The target is the tRNA(fMet)-specific endonuclease VapC: MKTSGDAAFLIDTYAWVEYFIGSKRGEKVKKIIEDENNTILTPECCLAEIKGWAIRENVDFEELYSITRKVSDIRCILTRDWLDAATIRSELRKTKKGFGMMDALIIAQQKRTACKVVSGDPHFEHLKDVIFI

The starting nanobody, numbered sequentially along its chain, is: EVQLVESGGGLVQPGRSLTLSCAASGFFILVLEMGWYRQAPGKQRELVAAISDGNTKYADSVKGRFTISRDNAKNSIYLQMNSLRPEDTALYYCAASRPRNPGDPLYWGQGTQVTVSS

Predicted starting complex, target first:
């Protein structure tokens, strides 16, 4: 498969964890990551959340970080992403109680990079351009 | 698809050694508690040894004789079994559990037979 990266996917923390543990939902993530035609992105903010999970599970984060860097591109958060996230969060909270700034930041990055979000977080269910796992 | 594939079982004389291997695919063993269980004919399956990041556990009956180890790069665990006894005869299974739910494995291998007999 030598086609250019036709689809880009932003993998959030929920999806990364499912992938690491090999859950049924994680099998869906694995298929996306292993397709050579896909461009795999990791939001920079998700690294902090993955580290938090690793601390709670008593897992070596450096090994998880190594895996994440091997299979994806870590994407920096831009000032405009934060500003767009504020607008997005304000709008989504009209119908989604508790929609957080971090989730809104992921959507802002997804829109800027023209990609799809891969997540199982209920906040993302029914949103446009989301692969809900 | 998650797979755990055991190897290294066989027939050995009492006092001898064996090394069991388990190769995992479909998940990263570094995030789970990996373990060896065994089941002798007519008996319940029992934990032999478990390993997670920085921690090992052993059943009293094998402590000092068996050593569990892992190689995250090969996504594999091993069981070094020394000073084998006839009562170690069993089908040995590789298994994986969430660290918060030890002893309640998510995934099981098919097993490898170890027979200790003259």
């Amino acid at each position: 498969m030598k086609t250019s990266g036709d689809a880009a996917f932003l993998i959030d923390t929920y999806a990364w964890v499912e992938y690491f543990i090999g859950s049924k939902r994680g099998e869906k993530v694995k298929k996306i990551i292993e397709d050579e035609n896909n461009t795999i992105l990791t939001p920079e903010c998700c690294l902090a959340e993955i580290k938090g999970w690793a601390i709670r599970e008593n897992v070596d984060f450096e090994e998880l970080y190594s895996i994440t860097r091997k299979v994806s591109d870590i994407r920096c958060i831009l000032t405009r992403d934060w500003l767009d996230a504020a607008t997005i969060r304000s709008e989504l909270r009209k119908t989604k109680k508790g929609f957080g700034m971090m989730d809104a930041l992921i959507i802002a990055q997804q829109k800027r990079t023209a990609c799809k979000v891969v997540s199982g977080d209920p906040h993302f269910e029914h949103l446009k351009d989301v692969i809900f796992i | 698809e998650v797979q755990l594939v055991e190897s290294g079982g066989g027939l050995v004389q009492p006092g001898r050694s064996l090394t069991l291997s388990c190769a995992a695919s479909g998940f990263f063993i570094l995030v789970l508690e990996m373990g060896w269980y065994r089941q002798a004919p007519g008996k319940q399956r029992e934990l032999v040894a478990a390993i997670s990041d920085g921690n090992t556990k052993y059943a009293d009956s094998v402590k000092g004789r068996f050593t569990i180890s892992r190689d995250n790069a090969k996504n594999s665990i091993y069981l070094q079994m020394n000073s084998l006894r006839p009562e170690d005869t069993a089908l040995y299974y590789c298994a994986a559990s969430r660290p918060r739910n030890p002893g309640d494995p998510l995934y099981w291998g098919q097993g490898t037979q170890v027979t200790v007999s003259s």

All structures and outcomes here are computed predictions, not measurements, and real binding may differ.

True or false: L to A at position 30 strengthens predicted binding? False; it gets weaker. In the binder's CDR1 loop, L30 rests against target E63 and L64, and alanine is probably too short to cover that surface. The variant has no reliable pose, so the starting design remains the template, the best design so far.

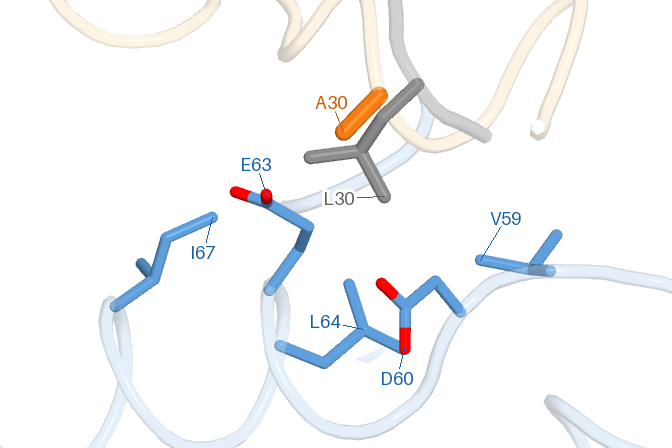
L to A at position 30 near target E63 and L64, with the old side chain gray, the new one orange and target residues blue. The close-ups each come from a single predicted structure, whose polar contacts are dashed; some don't hold up in repeat predictions, and the text doesn't count them.

Is the variant with L to W at position 32 and R to M at position 98 better, worse or the same as the template? Worse, by prediction. Both original residues only graze target I21, yet the variant cannot be placed with confidence. Such light contacts don't explain the loss.

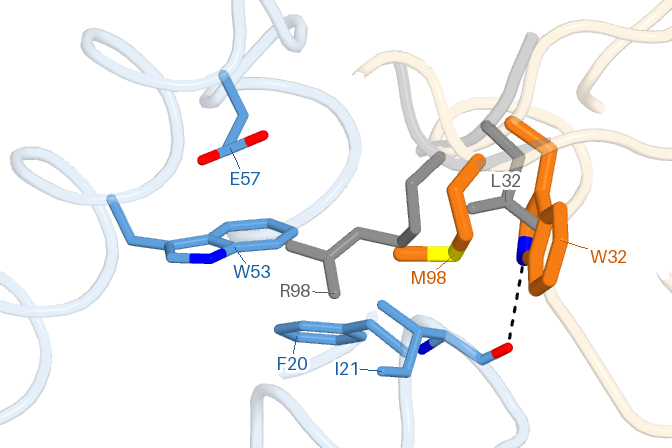
L to W at position 32 and R to M at position 98, near target F20, I21, W53 and E57.

Would N to S at position 55 with R to Y at position 100 improve our binder? No, it's a lateral move in the prediction. S55 gives up a faint contact with target N58. In CDR3, Y100 still lies against target E57 but lacks arginine's salt bridge, suggesting that this charge pair is dispensable here. The template stays.

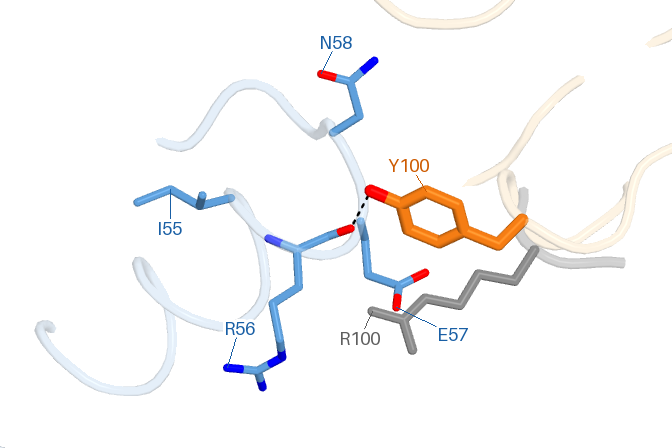
R to Y at position 100, beside target E57 and N58.

True or false: F to I at position 27 with L to I at position 30 tightens modelled binding? False; it weakens. Binder F27 normally meets target I21, while L30 meets target E63 and L64. Isoleucine branches close to the backbone and may fit poorly at either site, but no dependable pose emerges to show which.

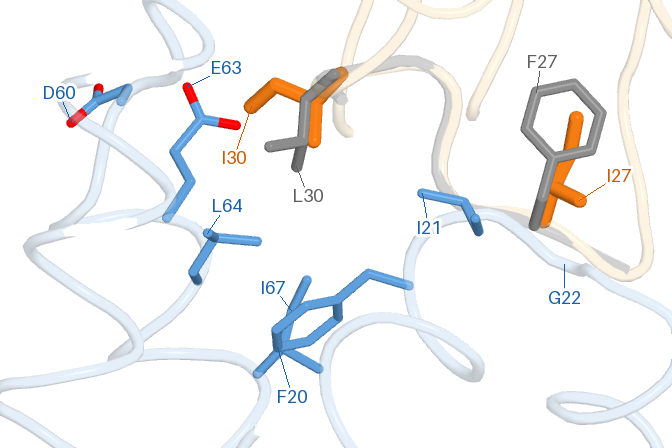
F to I at position 27 and L to I at position 30, laid onto the template's pose near target I21, E63 and L64.

Is the D to N variant at position 53 better, worse or the same? Far better, by prediction. In CDR2, D53 only skims target N58, V59 and D60, whereas N53 makes a backbone hydrogen bond with N58 and settles against D60. Removing a negative charge beside that aspartate likely relieves repulsion. This variant becomes the template.

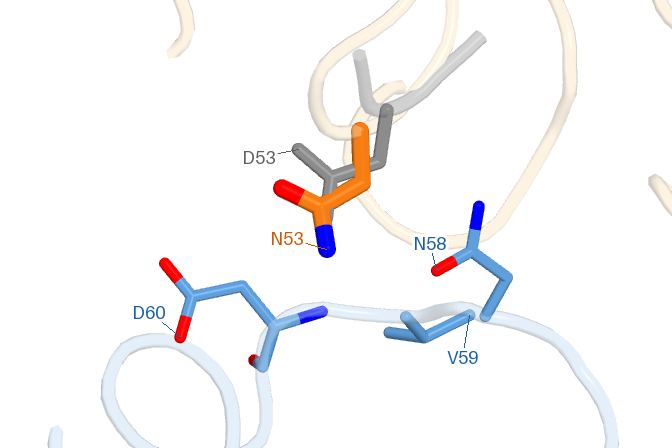
D to N at position 53, with target N58, V59 and D60.

Would moving on from N to Y at position 53 improve the template? No, predicted binding is about level. Tyrosine keeps the backbone hydrogen bond and spreads across target N58, V59 and D60. The extra surface brings no evident benefit, so N53 stays.

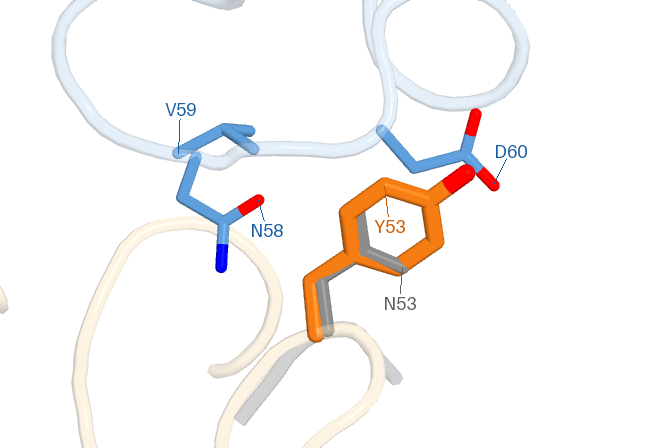
N to Y at position 53, with target N58, V59 and D60.

True or false: N to L at position 55 with Y to L at position 107 strengthens predicted binding? False; it gets far weaker, with no trustworthy pose. Binder N55 only brushes target N58, but Y107 hydrogen-bonds to the backbone of target I21 and G22. Leucine's side chain cannot do that, although either replacement could contribute to the loss.

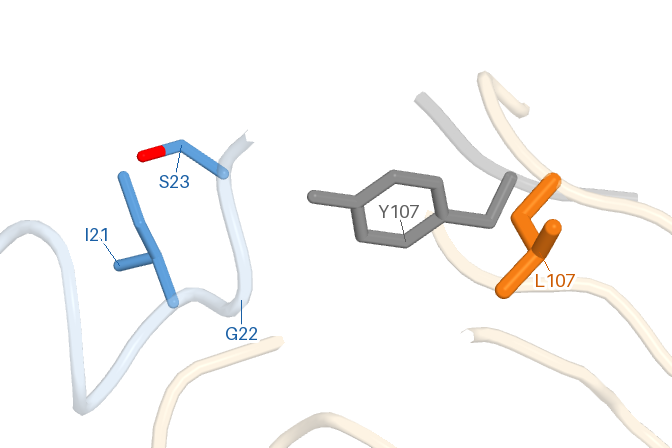
Y to L at position 107, near target I21, G22 and S23.

How does F to L at position 27 with F to W at position 28 compare with the template? It is predicted to be far worse. Binder F27 leans on target I21, while F28 nestles against target Y19, F20 and I67 and shares a backbone hydrogen bond with F20. The variant finds no convincing pose, perhaps because this hydrophobic patch is selective about shape.

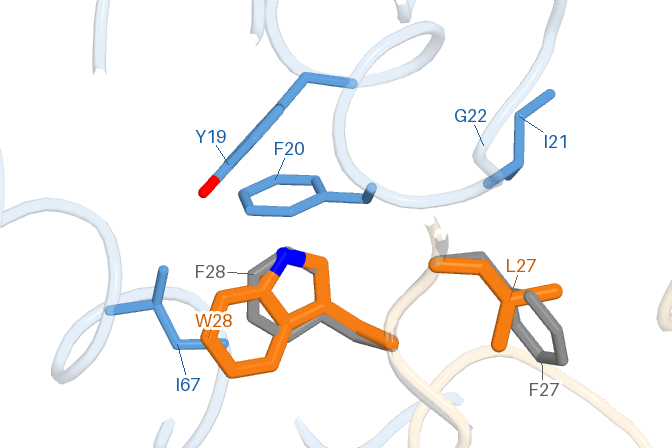
F to L at position 27 and F to W at position 28, near target Y19, F20, I21 and I67.

Would L to V at position 30 with P to S at position 99 improve our binder? Yes, a predicted improvement, and both replacements enter the template. V30 keeps the contact with target E63 but lets go of L64. Where P99 hardly reaches target E57, S99 hydrogen-bonds to its backbone. Binder R98 also gains a salt bridge to E57, while R100 stops pressing against it. Removing proline may let CDR3 rearrange, but neither replacement can take sole credit.

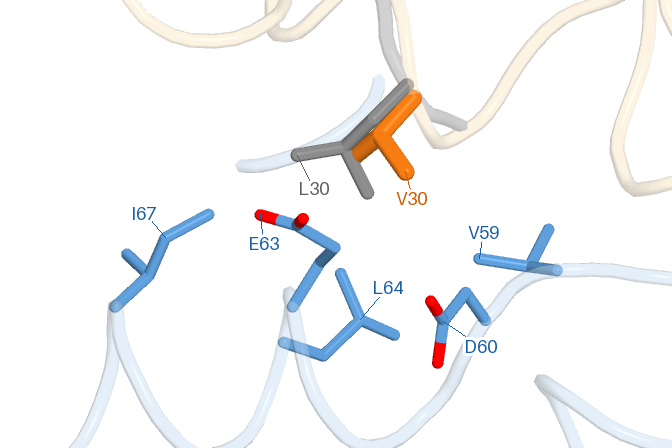
L to V at position 30, near target E63 and L64.

True or false: Y to W at position 107 strengthens computed binding? False; it gets weaker. Tryptophan merely brushes target I21 and G22, losing tyrosine's hydrogen bonds. Binder V2 also loses contact with target G22, and R98 its salt bridge. A bigger ring appears to be no substitute for a well-placed hydroxyl.

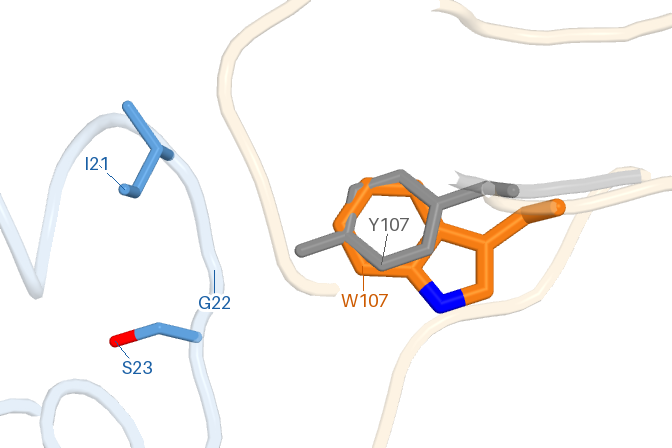
Y to W at position 107, near target I21, G22 and S23.

Is the V to I variant at position 31 better, worse or the same? Far worse, by prediction. Binder V31 sits among target F20, I21, W53 and V59. Isoleucine adds just one carbon, yet the pose becomes uncertain, suggesting that this hydrophobic pocket has little room to spare.

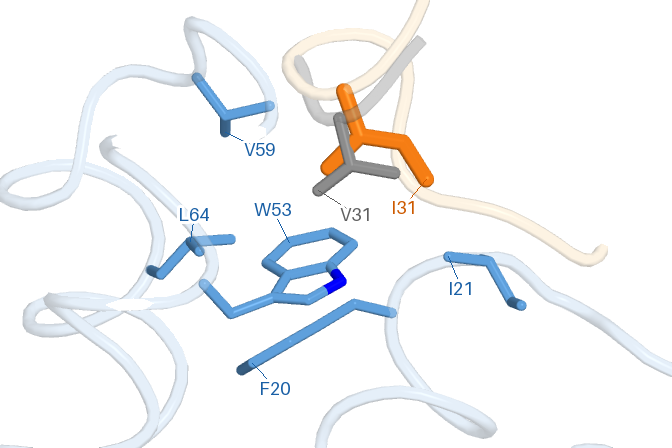
V to I at position 31, among target F20, I21, W53 and V59.

Would Y to L at position 107, on its own, improve the template? No, it's a predicted setback. L107 makes no lasting contact where tyrosine bonds to the target backbone. Binder N53 also loses its hydrogen bond to target N58, and R98 and S99 their bonds to target E57, so Y107 may help steady the wider interface.

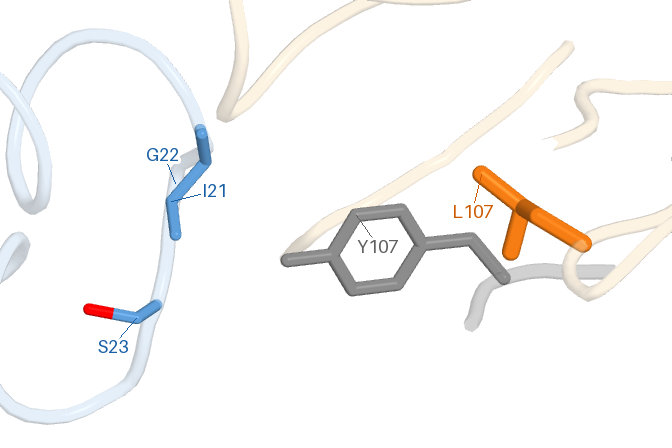
Y to L at position 107, beside target I21, G22 and S23.

True or false: N to W at position 53 strengthens predicted binding? False; it is essentially unchanged, and N53 stays. In the current template, either residue lies along target N58, V59 and D60 and makes the backbone hydrogen bond to N58. With asparagine, tyrosine and tryptophan faring alike, avoiding negative charge seems to matter more than size.

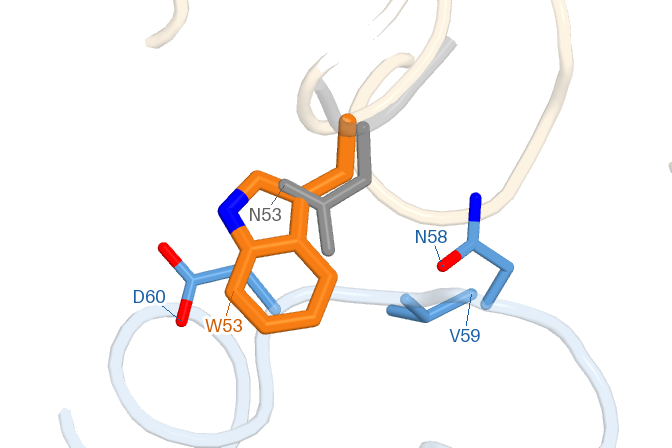
N to W at position 53, with target N58, V59 and D60.

Is F to M at position 28 with V to I at position 30 better, worse or the same? Far worse in the prediction, with no reliable pose. Methionine removes the ring that meets target Y19, F20 and I67, and isoleucine adds bulk by target E63. Either could be responsible.

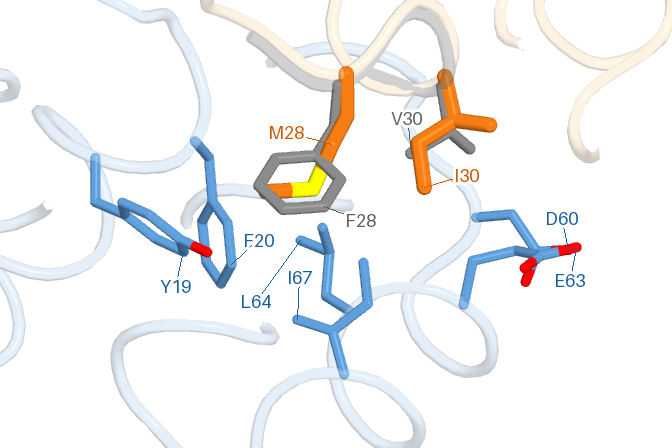
F to M at position 28 and V to I at position 30, near target Y19, F20, E63 and I67.

Would F to K at position 27 improve our binder? No, a large setback is predicted. The ring that covers target I21 gives way to a flexible, charged chain, and the binder can no longer be placed with confidence. Lysine is probably a poor partner for that nonpolar surface.

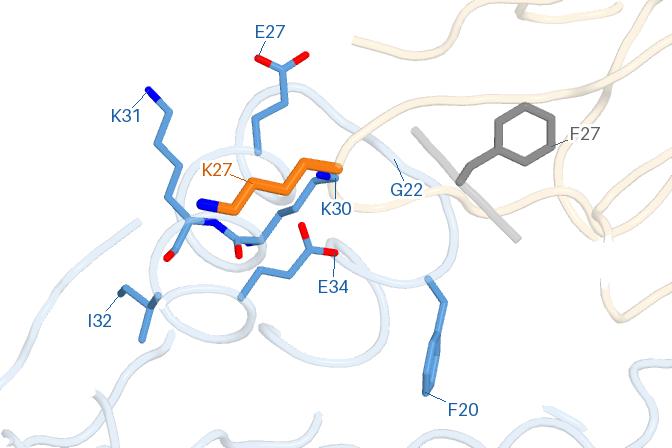
F to K at position 27, laid onto the template's pose, with target F20, G22, E27, K30 and K31.

True or false: L to F at position 32 strengthens predicted binding? True, it improves. In this template L32 has no persistent target contact, whereas F32 reaches target I21, plausibly extending the hydrophobic cover provided by binder F27 and V31. The replacement is kept.

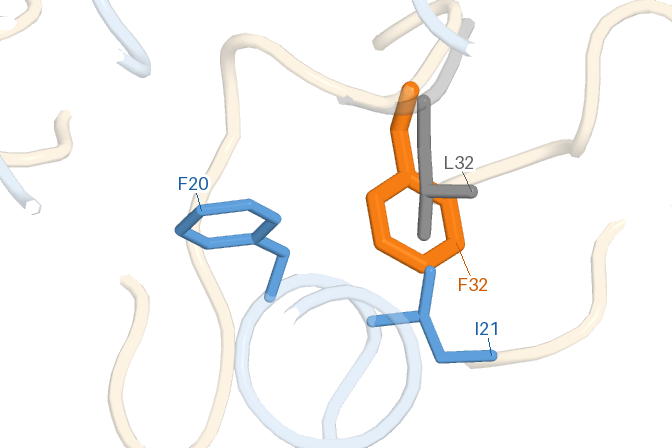
L to F at position 32, near target F20 and I21.

The best design overall carries V30, F32, N53 and S99. Its modelled interface is confident, and it is predicted to bind far better than the start.

Its sequence is: EVQLVESGGGLVQPGRSLTLSCAASGFFIVVFEMGWYRQAPGKQRELVAAISNGNTKYADSVKGRFTISRDNAKNSIYLQMNSLRPEDTALYYCAASRSRNPGDPLYWGQGTQVTVSS

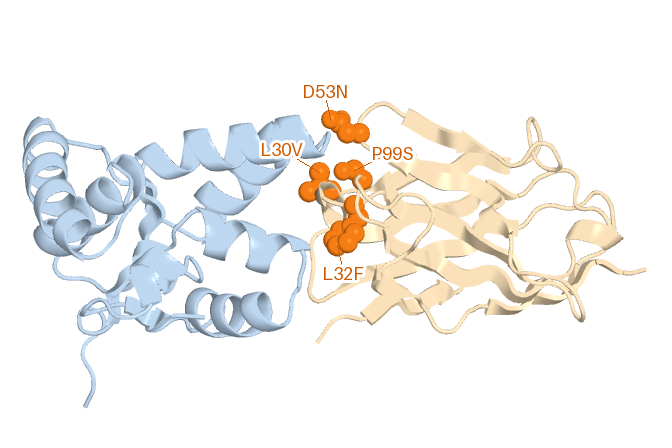
The whole final complex, with the target pale blue, the binder pale orange and side chains that differ from the start as orange spheres.

So what does VapC want from a binder? The predictions favor a closely fitted, hydrophobic CDR1: F27 and F32 on target I21, F28 against target Y19, F20 and I67, and a compact V31 among target F20, I21, W53 and V59. Valine suits position 30, at least alongside S99, and joins the binder's framework N72 at target E63.

Around that core, they favor an uncharged residue at binder position 53 near target D60, and Y107 for hydrogen bonds to the target backbone. Binder R98, S99 and R100 provide polar partners for target E57, though R100 looks replaceable in the starting design.

They disfavor lysine at 27, alanine at 30, isoleucine at 31, aspartate at 53, and leucine or tryptophan at 107. Replacing F28, or placing isoleucine at 30 or tryptophan at 32, also looks risky, though that evidence comes only from paired replacements.